# Design review: a minibinder against a YchJ-like protein

The target was a bacterial YchJ-like middle NTF2-like domain-containing protein.

Target sequence: MKNNYCPCHSKKLYKNCCKTYHEGTLAKNALQLMRSRYSAYALNLVDYIIKTTSLENPSYKVDLKKFSEEVLEFCLKTKFEDLKILDFFEKENFATVTFKAYLFQNNQDISFVEKSYFEKVNNRWLYKYGEIIKDIPF

Starting design: MTLAERALEEIERMAGSPAFLAAVARARRRDGEGSDERIDRVLERFARPLEEKYPAMIVRKFWEFLAFRYRRR

Backbone model:
Amino acid sequence: MKNNYCPCHSKKLYKNCCKTYHEGTLAKNALQLMRSRYSAYALNLVDYIIKTTSLENPSYKVDLKKFSEEVLEFCLKTKFEDLKILDFFEKENFATVTFKAYLFQNNQDISFVEKSYFEKVNNRWLYKYGEIIKDIPF
Amino acid sequence: MTLAERALEEIERMAGSPAFLAAVARARRRDGEGSDERIDRVLERFARPLEEKYPAMIVRKFWEFLAFRYRRR
Repeated sequence: MKNNYCPCHSKKLYKNCCKTYHEGTLAKNALQLMRSRYSAYALNLVDYIIKTTSLENPSYKVDLKKFSEEVLEFCLKTKFEDLKILDFFEKENFATVTFKAYLFQNNQDISFVEKSYFEKVNNRWLYKYGEIIKDIPF
Repeated sequence: MTLAERALEEIERMAGSPAFLAAVARARRRDGEGSDERIDRVLERFARPLEEKYPAMIVRKFWEFLAFRYRRR
């Protein structure tokens, strides 16, 4: 298996996809940010998840250490098998991305559909929160 | 039903429970600063037992969603 493909499942090589964002290039839109966060989870890039989360998110404010530890544990326990973008809406400083994450932990299917909410603050897109929703029937 | 969908159903039951609603109301009624922090702490307290049943990050996403719903802004 080719281990250079981006874990965001764009079918591009990592170096031509999410690597630039993990190295400091700002995402141009919430969809790029969402994909870069998905691949960051798959690559155990905890600091990237933290720095791209809105400061208004309670995970930041209540107990950042616990949040960081749970992110790392999730990264280590989870296989990030696929990602499907279902919808994308963007205004100047607000966006949503709806996606299905295909995830497994210890042979258990923990896949979910999420509508994620994003805001742009000081020209930087940030993840605010997500709403897990029921999967769409075939 | 997926594990995430089972978690959603349990969270919806918890969010409609008298205990949860009373705790949120109490956190909001204390006037002055810190209302958002009190709401966040109530939600974390109610979410903690669910982490024993469901992946912690799934429970955290519900907690975050509810926090944005119940904060005064």

The 73-residue binder sat with its fourth helix across target helices and strands. That helix met the target's Asn57, Pro58 and Ser59 on one side and Phe112, Glu114 and Ile132 on the other, while the first and third helices added flanking contacts.

All structures and binding effects here came from computation rather than measurement. Each step mutated the template, meaning the best binder so far.

## The flanking helices and the fourth helix

The first step changed arginine 41 to leucine and tryptophan 63 to tyrosine. Arg41 had grazed the target's Val62, and Trp63 had rested on its Pro58, Ser59 and Val62. The predicted effect on binding was about neutral. Leu41 made no lasting contact and Tyr63 kept only Pro58, suggesting that a smaller ring could serve here.

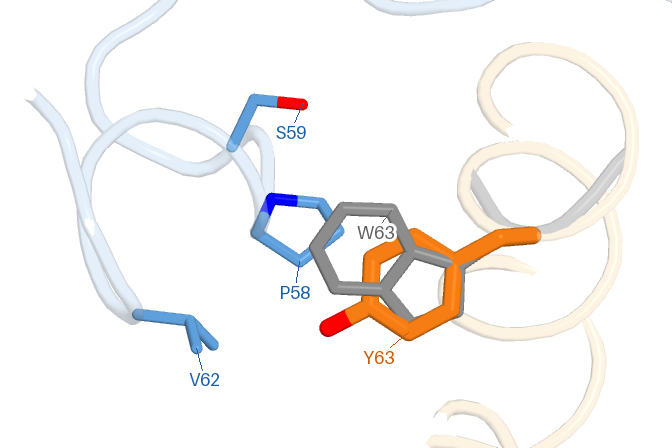
Tryptophan 63 to tyrosine beside target Pro58, Ser59 and Val62, with the old side chain gray, the new one orange and target residues blue. Here and below, any dashes link polar atoms that lie close in one sampled model; only those that persist from model to model count as bonds in the text.

The binder was next changed by leucine 8 to methionine and glutamate 64 to proline. Leu8 had brushed the target's Ile132 and Lys134, while Glu64 had hydrogen-bonded to its Asn57 and Ser59. A large impairment was predicted. Met8 lay against target Lys134, and Pro64 against Pro58 and Tyr129. Proline gave up the hydrogen bonds and probably strained the helix, though its share of the loss was not isolated.

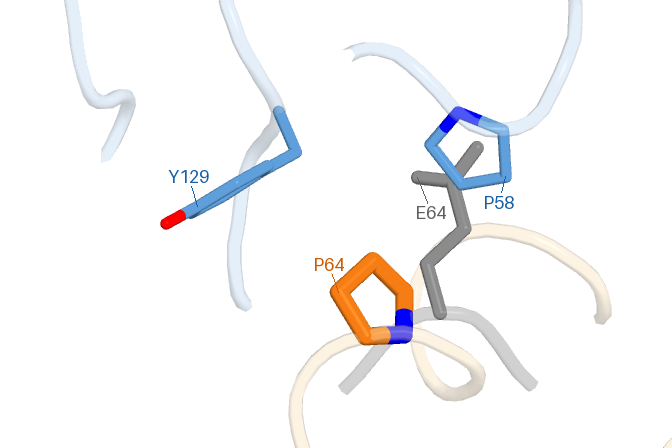
Glutamate 64 to proline near target Pro58 and Tyr129, with the old binder laid onto the new pose.

Glutamate 5 to methionine came with arginine 71 to lysine. Glu5 had touched the target's Lys134 and hydrogen-bonded to the Asp135 backbone, and Arg71 to the Glu56 backbone. Predicted affinity was greatly reduced. The variant could not be placed reliably on the target, so no contacts were available to explain why.

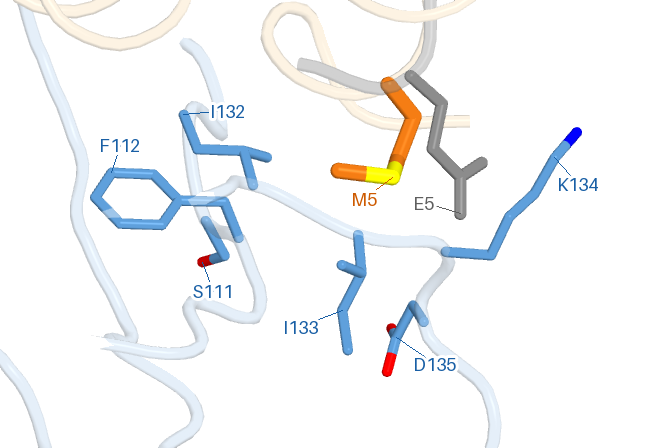
Glutamate 5 to methionine near target Ile132, Lys134 and Asp135.

Isoleucine 58 to valine was paired with glutamate 64 to methionine. Ile58 had nestled against the target's Phe112 and Ile132, and Glu64 had bonded to its Asn57 and Ser59. The modelled interaction lost much of the template's strength. Val58 kept both partners, but Met64 only leaned on target Pro58, making the missing hydrogen bonds the likelier cause.

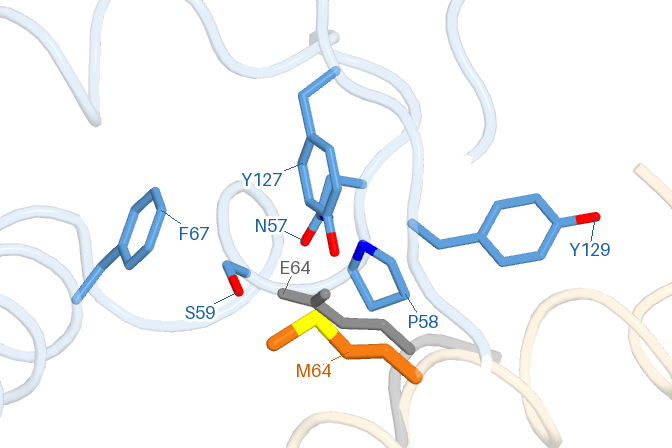
Glutamate 64 to methionine beside target Asn57, Pro58 and Ser59.

Arginine 41 to isoleucine replaced a residue that only skimmed the target's Val62. It had no appreciable effect on predicted binding. Like leucine, isoleucine found no steady partner, so this position seemed to contribute little.

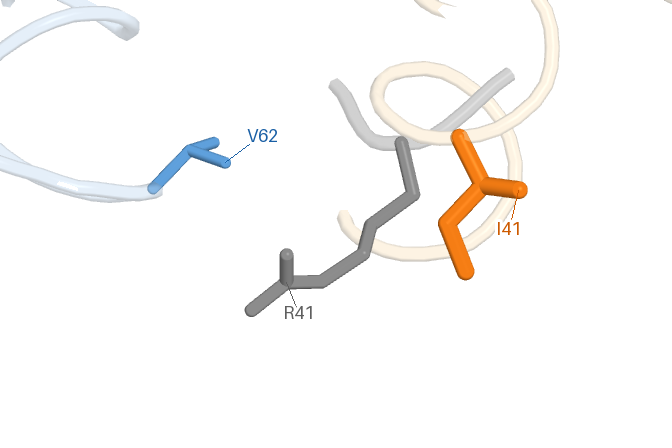
Arginine 41 to isoleucine near target Val62.

The next change was phenylalanine 68 to methionine, where the ring had lain against the target's Glu56, Asn57, Lys128 and Tyr129. Binding was predicted to be enhanced, and this variant became the template. Met68 retained Lys128 and Tyr129 and reached Pro58 in place of Glu56 and Asn57. A flexible nonpolar chain may have fitted between the target's proline and tyrosine better than a rigid ring.

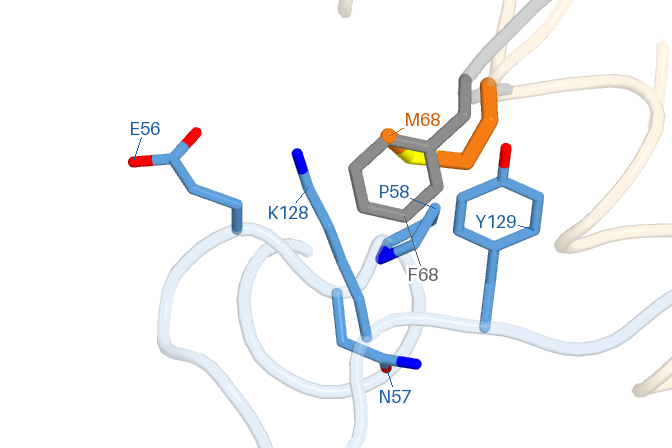
Phenylalanine 68 to methionine among target Glu56, Asn57, Pro58, Lys128 and Tyr129.

## The target's Asn57 loop and the strands opposite

Leucine 3 to phenylalanine accompanied glutamate 64 to leucine. In the template, Leu3 had touched the target's Gln108 and Ile110 and made a backbone hydrogen bond with Asp109, while Glu64 still bonded to Asn57 and Ser59. Computed affinity fell sharply. Phe3 preserved its predecessor's contacts, whereas Leu64 kept only target Pro58. Nonpolar packing apparently could not replace the carboxylate.

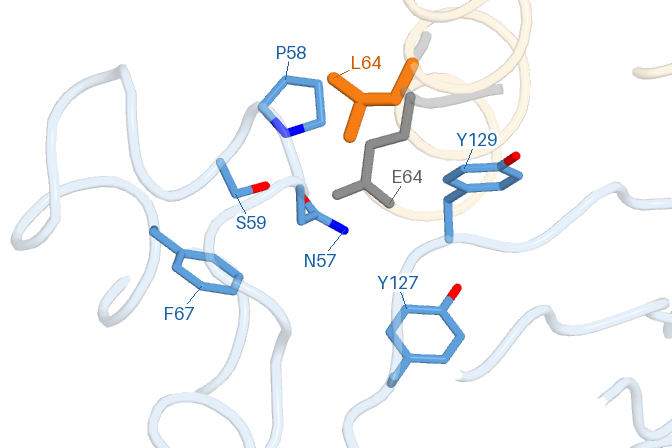
Glutamate 64 to leucine beside target Asn57, Pro58 and Ser59.

Another step combined alanine 56 to glycine with lysine 61 to asparagine. Ala56 had just reached the target's Glu70. Lys61 had lain along its Phe112 and Ile132, forming a salt bridge with Glu114 and a hydrogen bond with Tyr127. The predicted interaction was far weaker than the template's. Gly56 stayed marginal, and Asn61 kept only Ile132 and a hydrogen bond to Glu114. Lost charge and reach probably mattered, and glycine may also have loosened the helix.

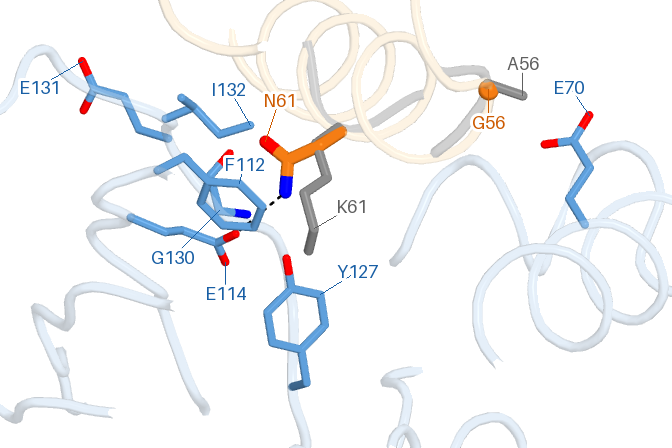
Lysine 61 to asparagine and alanine 56 to glycine, with target Glu70, Phe112, Glu114, Tyr127 and Ile132.

Alanine 4 to leucine was tried with glutamate 64 to asparagine. Ala4 had sat on the target's Phe112, and Glu64 had bonded to its Asn57 and Ser59. The pair was strongly unfavorable for predicted binding. Yet Leu4 still met Phe112, and Asn64 kept both hydrogen bonds. Glutamate's charge or length may have mattered, or the bulkier Leu4 may have displaced the binder's Thr2, which lost its hold on target Asp109 and Ser111.

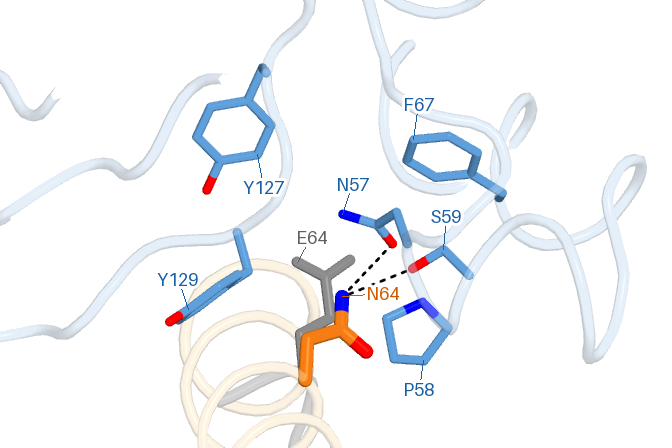
Glutamate 64 to asparagine beside target Asn57, Pro58 and Ser59.

## The binder's N-terminal end

The binder was changed by threonine 2 to serine. Thr2 had touched the target's Asp109 and Ser111 and hydrogen-bonded to the Ser111 backbone. No net effect on binding was predicted, and the template kept threonine. Ser2 held those contacts and added target Ile110, so the hydroxyl seemed sufficient without the methyl group.

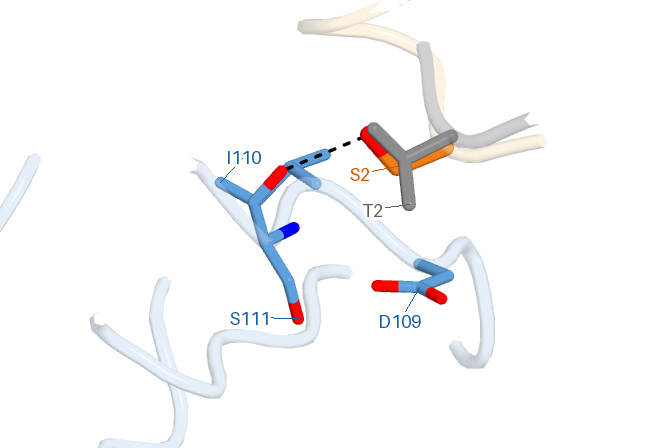
Threonine 2 to serine beside target Asp109, Ile110 and Ser111.

Arginine 6 to histidine altered a residue with no persistent target contact. Expected affinity was essentially unchanged. His6 also stayed clear of the target, which probably explained the tolerance.

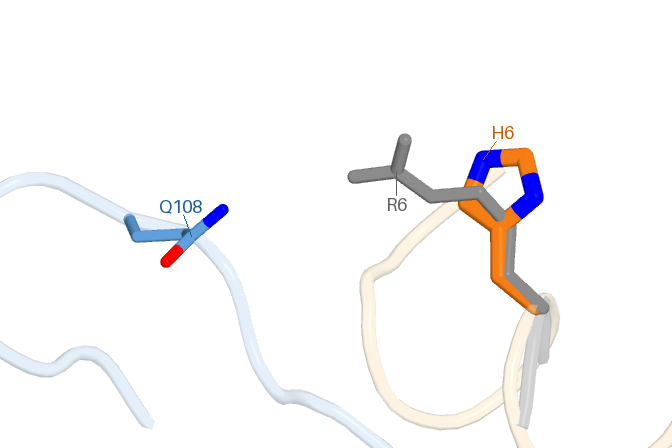
Arginine 6 to histidine near target Gln108.

## The middle of the fourth helix and its neighbors

Phenylalanine 62 to tyrosine joined glutamate 64 to arginine. Phe62 had pressed on the target's Ile132, and Glu64 had bonded to its Asn57 and Ser59. The modelled interaction weakened greatly. Tyr62 hardly reached Ile132. Arg64 kept the Ser59 bond and formed a salt bridge with target Glu70, but lost Asn57. Either mutation could have contributed.

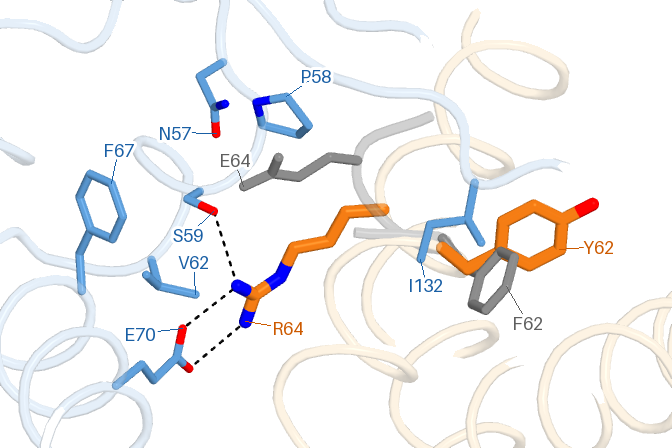
Glutamate 64 to arginine and phenylalanine 62 to tyrosine, with target Asn57, Ser59, Glu70 and Ile132.

Glutamate 64 to arginine was then made alone, at the same site beside the target's Asn57 and Ser59. It was highly unfavorable for computed binding, so this mutation sufficed for a large loss. Arg64 again traded Asn57 for Glu70, and the binder's Arg60 lost its hydrogen bond to target Ser59. The reversed charge probably upset a polar network that the new salt bridge could not replace.

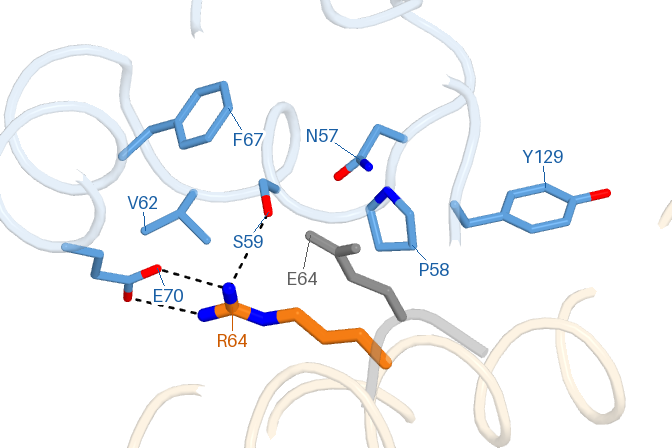
Glutamate 64 to arginine among target Asn57, Pro58, Ser59 and Glu70.

The next mutations were glutamate 5 to isoleucine and phenylalanine 62 to leucine. In this template Glu5 had been near the target's similarly charged Asp135, and Phe62 against its Ile132. What followed was a severe predicted impairment. No trustworthy binding arrangement emerged, leaving the cause unresolved.

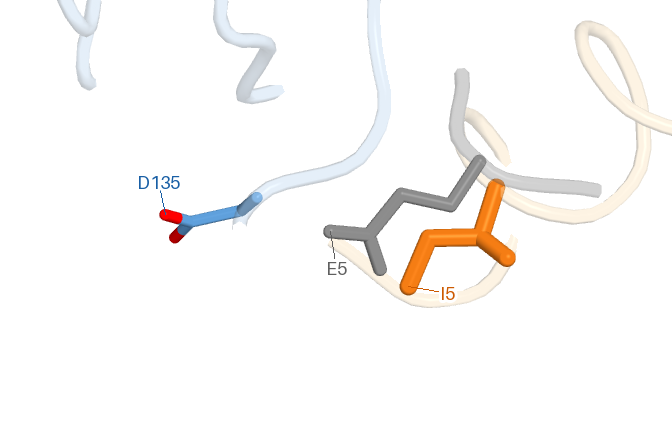
Glutamate 5 to isoleucine near target Asp135, with the variant laid onto the earlier design's pose.

Arginine 60 to leucine was combined with glutamate 64 to glycine. Arg60 had touched the target's Phe67, hydrogen-bonded to Ser59 and formed a salt bridge with Glu70, while Glu64 had bonded to Asn57 and Ser59. Predicted affinity dropped steeply. Both replacements made only glancing contact, and the binder's Trp63 came away from target Pro58 and Ser59. Removing both polar side chains probably unseated this side of the helix.

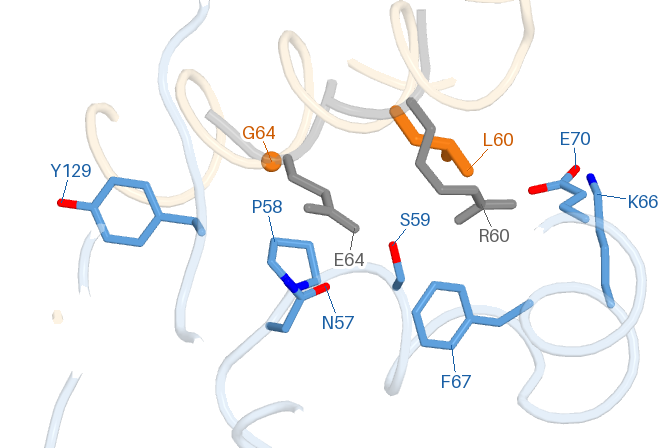
Arginine 60 to leucine and glutamate 64 to glycine, with target Asn57, Pro58, Ser59, Phe67 and Glu70.

Alanine 67 to glycine removed a methyl group that had rested on the target's Pro58. The predicted interaction lost strength against the template. Gly67 had no stable contact, and the cost likely reflected both lost packing and glycine's poor support for helices.

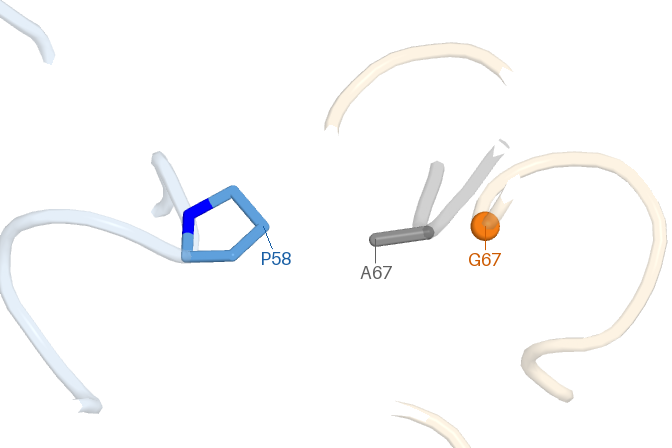
Alanine 67 to glycine beside target Pro58.

## The target's strands and the binder's flanking helices

Leucine 8 to isoleucine came with lysine 61 to arginine. Leu8 had touched the target's Ile133 and Lys134, and Lys61 had engaged its Phe112, Glu114, Tyr127 and Ile132. The pair was unfavorable for modelled binding. Ile8 added target Ile132. Arg61 kept the Glu114 salt bridge and gained a hydrogen bond to target Tyr41, but left Phe112 and approached the positively charged Arg37. The site may have suited lysine's slimmer tip, although Ile8 could also have contributed.

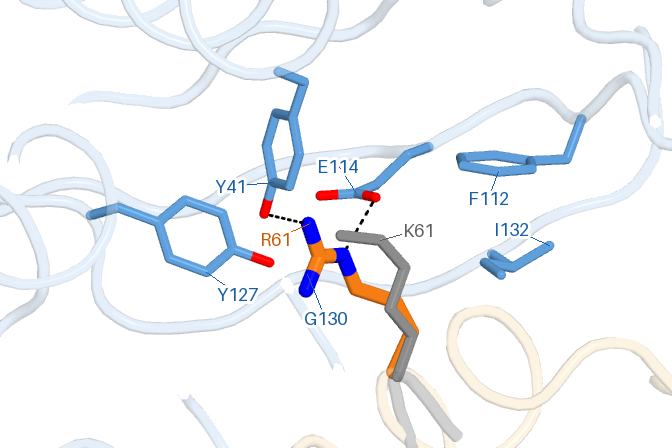
Lysine 61 to arginine among target Tyr41, Phe112, Glu114, Tyr127 and Ile132.

The binder was then changed by threonine 2 to serine and alanine 47 to leucine. Thr2 had held the target's Asp109 and Ser111, whereas Ala47 had no regular target partner. An enhancement of binding was predicted, and both mutations entered the template. Ser2 again added target Ile110, while Leu47 stayed off the interface. Since serine alone had been neutral, the gain pointed to Leu47 or the combination. The contacts did not explain it, though leucine might have steadied the binder's own fold.

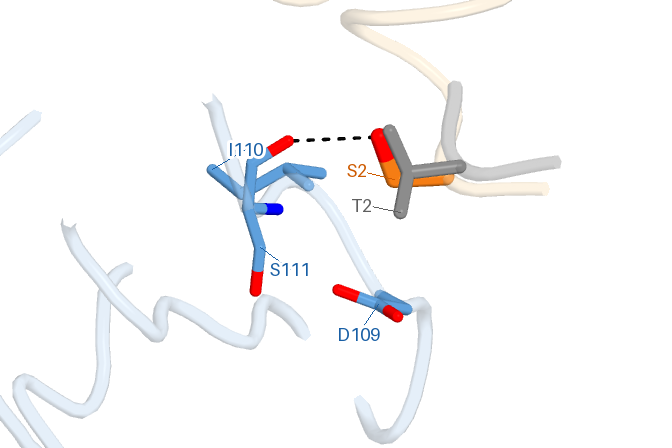
Threonine 2 to serine with target Asp109, Ile110 and Ser111.

Serine 2 to tryptophan was paired with alanine 4 to isoleucine. Ser2 had lain along the target's Asp109, Ile110 and Ser111, bonding to the Ser111 backbone, and Ala4 had met Phe112. Computed affinity was much reduced. The variant could not be positioned with confidence, and crowding by the larger side chains was only a possible reason.

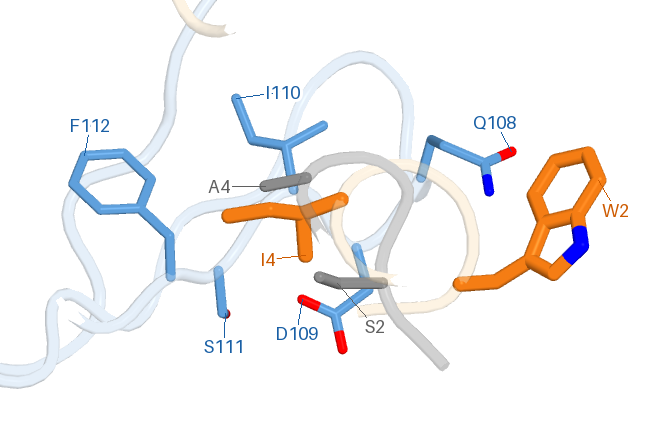
Serine 2 to tryptophan and alanine 4 to isoleucine near target Asp109 through Phe112, with the variant laid onto the earlier design's pose.

## The whole interface

The best design carried threonine 2 to serine, alanine 47 to leucine and phenylalanine 68 to methionine. It was predicted to bind better than the start, with a confidently modelled interface.

Final design: MSLAERALEEIERMAGSPAFLAAVARARRRDGEGSDERIDRVLERFLRPLEEKYPAMIVRKFWEFLAMRYRRR

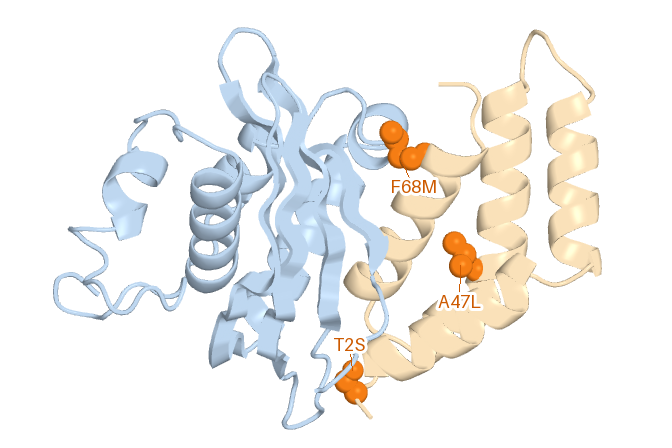
The final complex, with the target pale blue, the binder pale orange and side chains that differ from the start as orange spheres.

The predictions favored a fourth helix with charged anchors set among nonpolar contacts. The binder's Glu64 faced the target's Asn57 and Ser59, and every variant replacing it fared far worse, although only arginine was tested alone. Binder Lys61 supplied a long, positive side chain for target Glu114 and Tyr127, and binder Arg60 linked target Ser59 and Glu70. Around them, binder Ala67 and the flexible Met68 covered target Pro58, while binder Ile58 and Phe62 lay against target Ile132.

At the binder's N-terminal end, the predictions favored serine or threonine at position 2 for the target's Ser111 backbone, and alanine at position 4 against its Phe112. Leu47 was worth keeping alongside Ser2, and binder positions 6, 41 and 63 tolerated the changes tried. The predictions argued against reversing the charge at 64 and against glycine at 67. More tentatively, since the evidence came from paired mutations, they discouraged bulk at 2 and 4 and the replacement of binder Glu5, Arg60, Lys61 or Phe62.